Substitutions in a nanobody modelled against the beta-glucosidase BoGH3A

The target was the beta-glucosidase BoGH3A from an unclassified Prevotella, possibly a single domain of it. The site comprised strands and adjoining loops bearing both charged and hydrophobic side chains. All structures and binding effects were computed, and none was measured experimentally.

Target sequence: MSYTTFVYSDLQFSKQKIRADENCVVSCTIRNSGSRSGDEVVQLYIRDELASVSRPMMELKGFQRVNLQAGESKKIEFGITPEMLSMLNEQMQRVVEPGTFRIMIGASANDIRLRGIIEIL

Starting nanobody sequence: QVKLEESGGGLVQAGGSLRLSCAASGSTSNIEYMGWFRQAPGKEREFVADINKKGNIPYYADSVKGRFTIYRDNYKNTVYLQMNSLKPEDTAVYYCNALALIGNREYWGQGTQVTVSS

Co-folded model of the target and the binder:
Amino acid sequence: MSYTTFVYSDLQFSKQKIRADENCVVSCTIRNSGSRSGDEVVQLYIRDELASVSRPMMELKGFQRVNLQAGESKKIEFGITPEMLSMLNEQMQRVVEPGTFRIMIGASANDIRLRGIIEIL
Amino acid sequence: QVKLEESGGGLVQAGGSLRLSCAASGSTSNIEYMGWFRQAPGKEREFVADINKKGNIPYYADSVKGRFTIYRDNYKNTVYLQMNSLKPEDTAVYYCNALALIGNREYWGQGTQVTVSS
Repeated sequence: MSYTTFVYSDLQFSKQKIRADENCVVSCTIRNSGSRSGDEVVQLYIRDELASVSRPMMELKGFQRVNLQAGESKKIEFGITPEMLSMLNEQMQRVVEPGTFRIMIGASANDIRLRGIIEIL
Repeated sequence: QVKLEESGGGLVQAGGSLRLSCAASGSTSNIEYMGWFRQAPGKEREFVADINKKGNIPYYADSVKGRFTIYRDNYKNTVYLQMNSLKPEDTAVYYCNALALIGNREYWGQGTQVTVSS
């Protein structure tokens, strides 16, 4: 449990429509809005909206720990790579399916603060 | 341009129920998610629930799971939040939210007050 509070803002994507073999960068700003310094583990989750019920609804794909003094802000960036979006097909090959992926950033899977979408062409 | 029109808020006793509605109009074809956030006095706006375009994949904050149900009528472009077993902690202004694919643009309603008395 953190002894301070953090505000997440300014979600941005380098691209919103990408090909299956392209990287993109998602970024946001974390600010310590409380009166004490503290750590926050900023987490990136990705959900494939076409995935069957046999796959996780939401997968942790990255995280970064930051320590911020009261009132301090820091920009956080995550690379979103084809490997993060890939799945095994019927031929046991790793592929990235065209479609919509939900990108979420938060303090935990149950504490999502920012939401966005990318489309794989 | 997307317009969100909310209704259904009000005063209710603890343990009671309310149903919020949010009708979307305008250029709605690019909306991928619709849902609800809420903001209690002195607190930051927090996520409550949303549902995808097809209406078959809802997602809930832990604080409301099992008590709230989100669903969508695609013929009316309307999302509903059925709120059961209401608690005083659910008192807040509830905002309808829509997230569009193009530009990752968010649209917000004007908010509707829900007050749960003990």

Numbering runs sequentially along each chain rather than by an antibody scheme. Substitutions always refer to the binder, and each candidate was compared with the parent sequence, the best design up to that point.

The first candidate combined E32Q and Y33H in CDR1 with I57R in CDR2. The starting design had no reliable placement on the target, so the original residues had no assignable contacts. The variant was predicted to be destabilizing for binding. It also lacked a reliable placement, leaving the result unexplained.

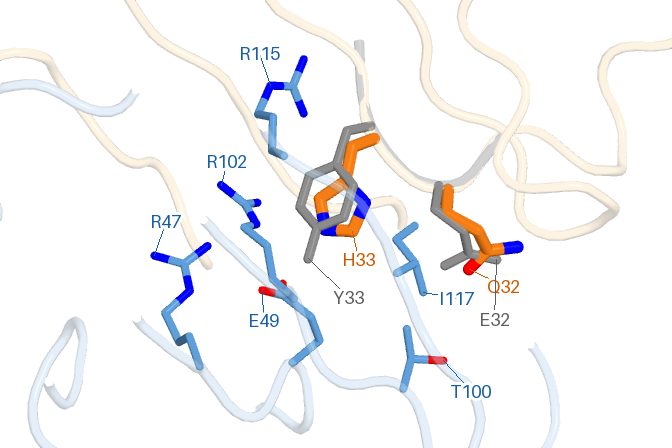
Y33H and E32Q with target R47, E49, T100, R102, R115 and I117; in close-ups, old side chains are gray, new ones orange and target residues blue. Dashes in these pictures mark polar contacts in a single prediction; the text follows the consensus of the predictions, so the two can differ.

L99K and N104S altered CDR3, where contacts were likewise undefined. With these installed, the binder was predicted to be inferior. Its position remained uncertain, and the starting sequence stayed the parent.

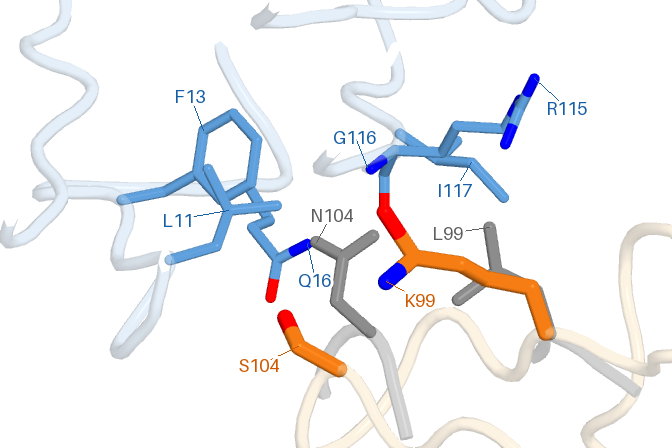
N104S and L99K with target L11, F13, Q16, R115, G116 and I117.

E32Y in CDR1 and I57L in CDR2 replaced residues without known partners. Carrying them, the binder was expected to bind more strongly, and it became the parent sequence. A defined complex emerged, with Y32 against target E49, T100 and I117, and L57 against target E49 and M57. Exchanging an acid near E49 for an aromatic ring may have relieved repulsion and added packing, although neither substitution was tested alone.

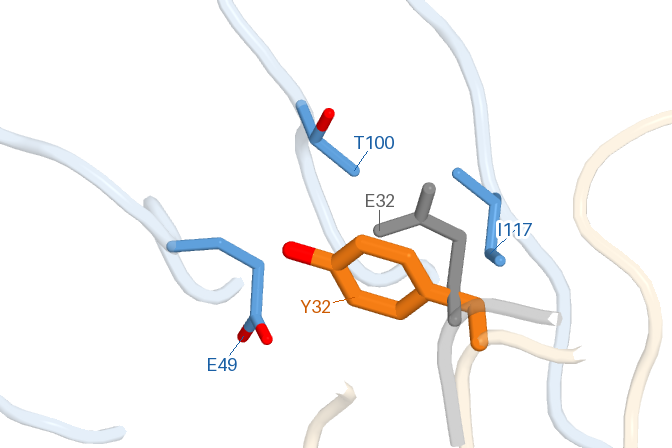
E32Y with target E49, T100 and I117.

Y33G removed a CDR1 side chain that hydrogen-bonded to target E49 and lay against E49, R102 and I117. In terms of predicted binding, this made the candidate far inferior to the parent. The complex lost its definition, presumably because glycine supplied neither ring nor hydroxyl.

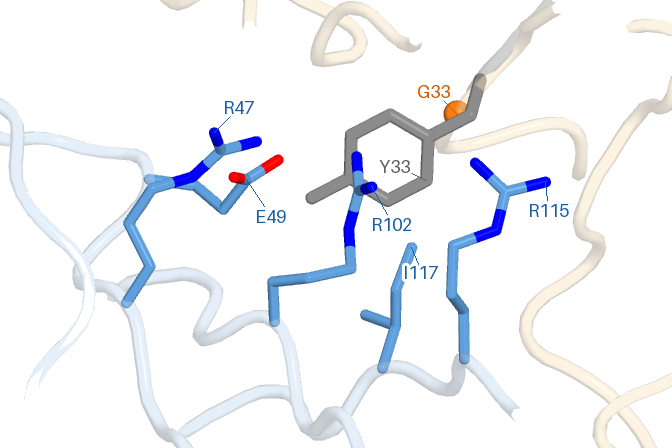
Y33G with target R47, E49, R102, R115 and I117.

P58T replaced a CDR2 proline that only grazed target R47 and M57. The change was computed to destabilize binding. Threonine kept a marginal contact with R47. So small a difference explained little, though proline may have restrained the backbone between binder L57 and Y59.

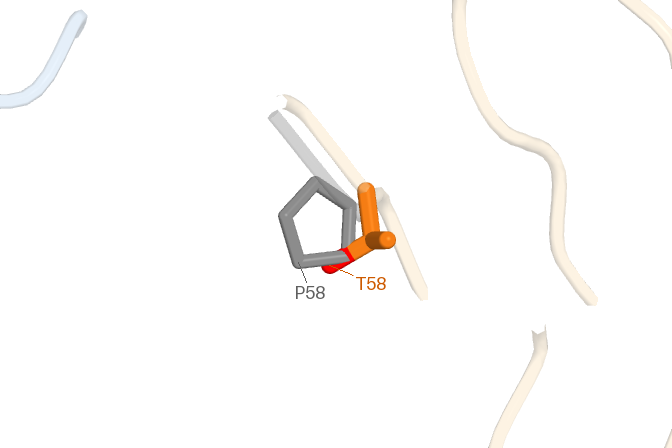
P58T, with no target residue close enough to be drawn.

K53R and K54G in CDR2 were combined with I102V in CDR3. Neither lysine touched the target consistently, and I102 only brushed target Q16. With all three installed, the binder was predicted to be superior and became the parent sequence. None of the new residues made a persistent contact. Elsewhere, binder L57 reached target R47, binder K65 replaced D62 in hydrogen bonding to target N110, and binder N104 left target F13. The benefit appeared indirect and could not be assigned to one substitution.

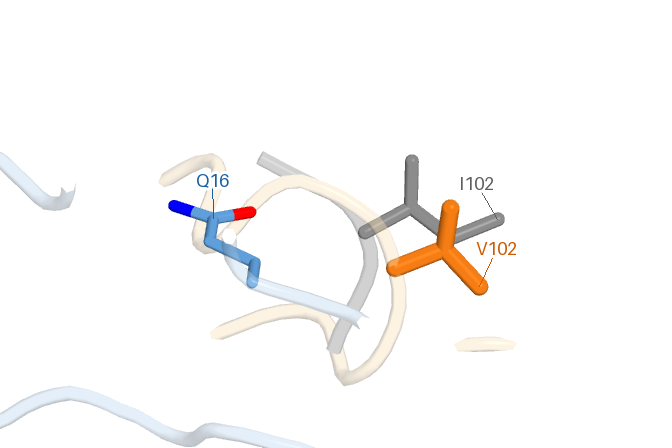
I102V with target Q16.

P58T was next applied to this parent, in which the proline had no lasting target contact. Carrying it, the binder was expected to be much weaker. Threonine grazed target R47 and M57, and the contact shifts of the preceding candidate were reversed. Losses in both backgrounds suggested that proline supported the shape of the loop.

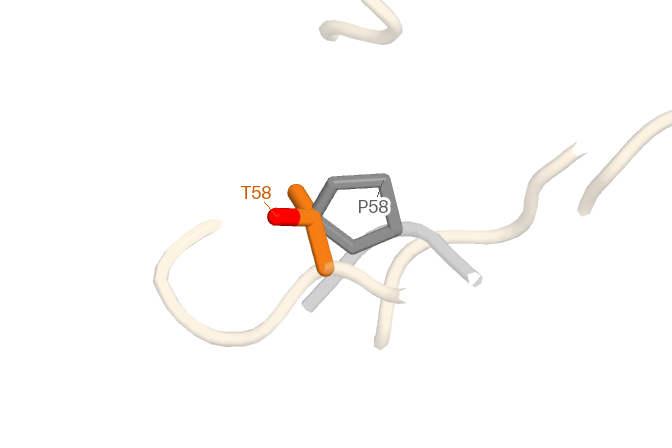
P58T, with no target residue near enough to show.

A100G shortened a CDR3 residue at the fringe of target I117. This made the candidate inferior to the parent in modelled binding. Glycine retained the faint contact, but binder L57 lost target R47, binder N104 lost target I117, and the hydrogen bond to target N110 passed from binder K65 to D62. Added loop flexibility was a plausible cause.

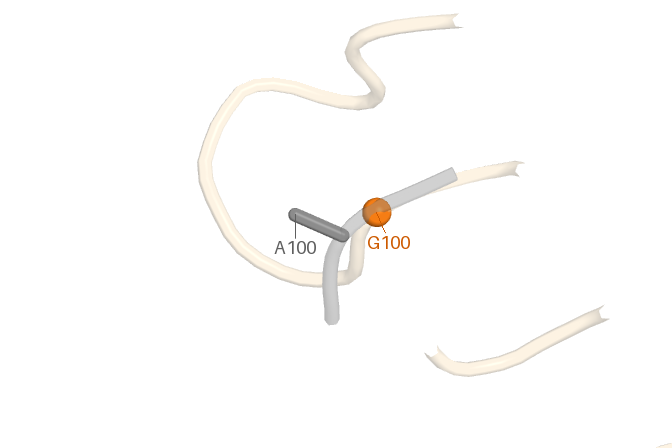
A100G, with no target residue within drawing range.

Y33V replaced the tyrosine that hydrogen-bonded to target E49 and also contacted R102 and I117. The variant was predicted to be strongly destabilizing for binding. No reliable placement remained, suggesting that a short hydrophobic side chain could not stand in for the ring and its polar tip.

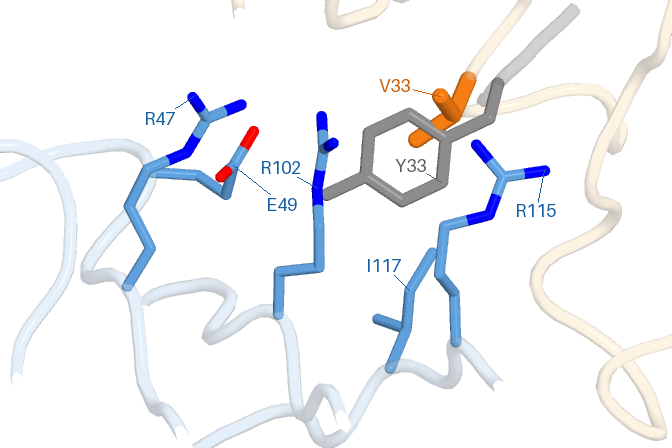
Y33V with target R47, E49, R102, R115 and I117.

L57F was paired with N97G. L57 rested against target R47 and E49, while N97 in CDR3 lightly touched target R115. With both installed, the binder was predicted to be far inferior. The complex was poorly defined; crowding by phenylalanine or loosening of CDR3 could have been responsible.

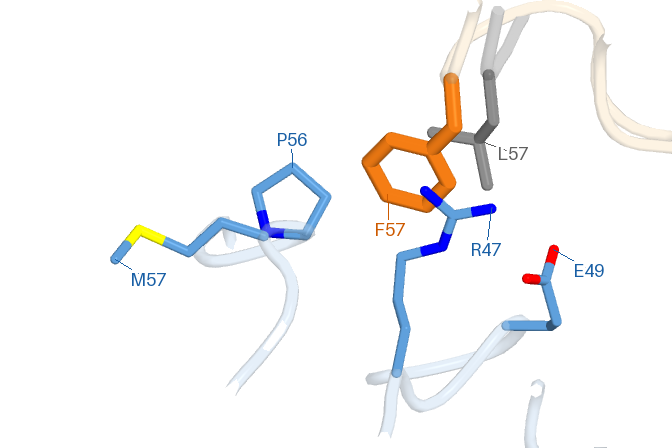
L57F with target R47, E49, P56 and M57.

Y32Q, L57V and Y59I changed three interface residues. Y32 contacted target E49, T100 and I117, and L57 contacted target R47 and E49. Y59, in CDR2, lay against target M58 and I112 and hydrogen-bonded to the A109 backbone. Carrying these substitutions, the binder was expected to be much weaker. It had no dependable placement, plausibly because smaller side chains gave up packing across the site.

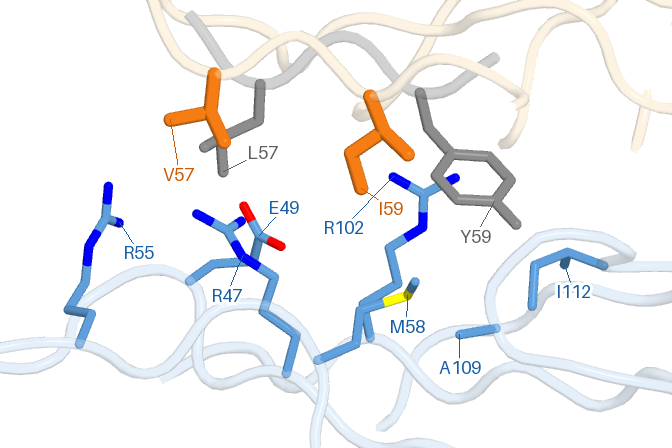
Y59I and L57V with target R47, E49, R55, M58, R102, A109 and I112.

L57I, L99Q and V102I came together. L57 contacted target R47 and E49, L99 covered target G116 and I117, and V102 had no regular partner. In terms of predicted binding, the candidate was far inferior to the parent. I57 moved to target P56, and I102 brushed target Q16. Q99 kept its contact with target I117 and hydrogen-bonded to target R102 and the R115 backbone. Binder Y32 lost target E49, while binder N104 traded target I117 for F13. The new hydrogen bonds apparently did not offset the disturbed packing, though no single cause was isolated.

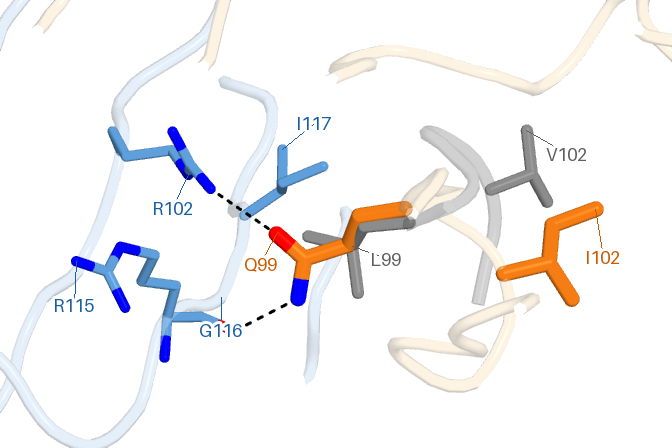
L99Q and V102I with target R102, R115, G116 and I117.

D50W in CDR2 was combined with N97Y and L99H. D50 formed salt bridges with target R102 and R115, N97 grazed R115, and L99 lay on target G116 and I117. The variant was computed to be strongly destabilizing for binding. It could not be placed reliably. Losing the acid between the arginines was a likely contributor, as was the added bulk.

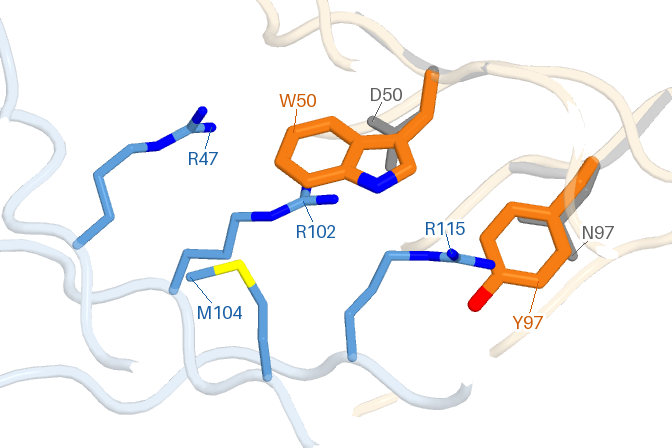
D50W and N97Y, laid onto the parent's pose, with target R47, R102, M104 and R115.

D50W was then joined by L57I and Y59L. The original residues engaged, respectively, target R102 and R115, R47 and E49, and M58, I112 and the A109 backbone. With these installed, the binder was predicted to be far inferior. The complex was again undefined, consistent with a need for the salt bridges, although D50W was never tested alone.

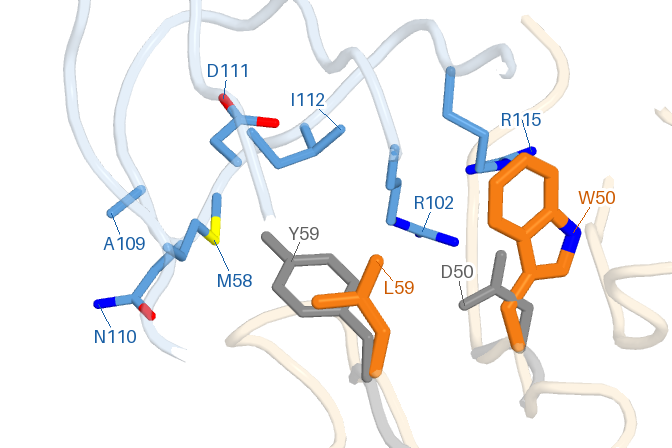
Y59L and D50W, laid onto the parent's pose, with target M58, R102, A109, N110, D111, I112 and R115.

Y59L by itself replaced the tyrosine that contacted target M58, I112 and the A109 backbone. Carrying it, the binder was expected to be weaker. Leucine only skimmed target R47, M58, R102 and M104, and binder N104 lost target I117. The aliphatic side chain presumably lacked the reach to pack there, and it had no hydroxyl for A109.

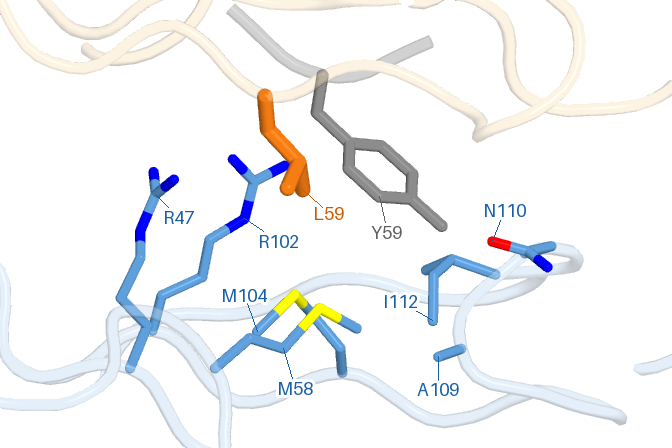
Y59L with target R47, M58, R102, M104, A109, N110 and I112.

E106Q altered a CDR3 glutamate in marginal contact with target R115. This made the candidate superior in predicted binding, and it became the parent sequence. Q106 hydrogen-bonded to R115, while binder L99 lost target G116. Glutamate might have seemed the natural partner for arginine, but it had formed no salt bridge. With binder D50 already paired to R115, a neutral amide may have been easier to accommodate.

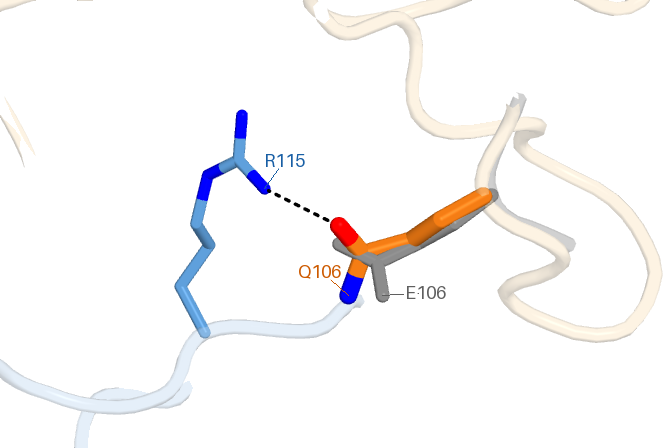
E106Q with target R115.

Y33W enlarged the ring that hydrogen-bonded to target E49 and also contacted R102 and I117. The variant was predicted to be strongly destabilizing for binding. Tryptophan kept those interactions and reached target R115 and G116; binder D50 gained packing against target R115, while binder L57 lost target R47. These contacts did not explain so large a loss, though the bigger ring may have strained the fit.

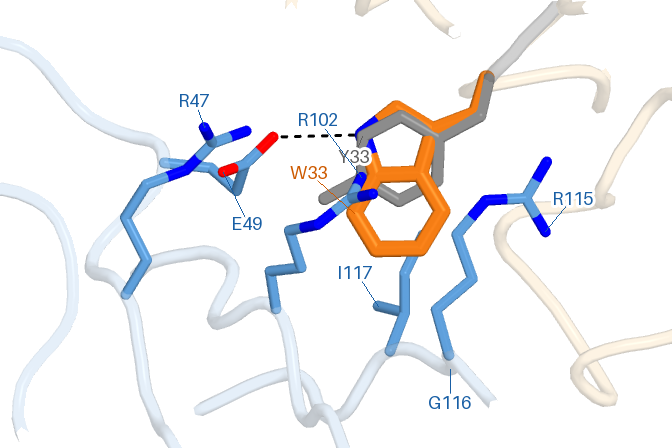
Y33W with target R47, E49, R102, R115, G116 and I117.

The best design carried E32Y, K53R, K54G, I57L, I102V and E106Q. It was predicted to bind far better than the starting design, with moderate confidence in the modelled interface.

Final nanobody sequence: QVKLEESGGGLVQAGGSLRLSCAASGSTSNIYYMGWFRQAPGKEREFVADINRGGNLPYYADSVKGRFTIYRDNYKNTVYLQMNSLKPEDTAVYYCNALALVGNRQYWGQGTQVTVSS

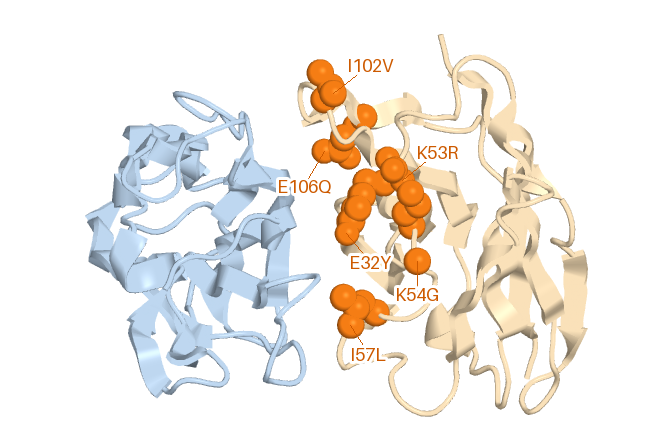
The final complex, with the target pale blue, the binder pale orange and side chains that differ from the start as orange spheres.

Overall, the predictions favored tyrosine at binder position 33, bridging target E49, R102 and I117, and at position 59, contacting target M58, I112 and the A109 backbone. A neutral amide at position 106 suited target R115. Each of these preferences rested on single substitutions. Combined changes less directly supported an aromatic residue at 32, leucine at 57 beside target R47, E49 and P56, an acid at 50 between target R102 and R115, and a hydrophobic residue at 99 over target I117. In the final model, binder F37 and N97 also engaged target R115, while binder L101, G103 and N104 extended the interface across target F13, Q16, G116, I117 and E119.

The predictions disfavored shrinking or enlarging binder Y33, making Y59 aliphatic, and replacing P58 or A100 with more flexible residues, even though these two hardly touched the target. Additional contacts alone did not ensure better predicted binding.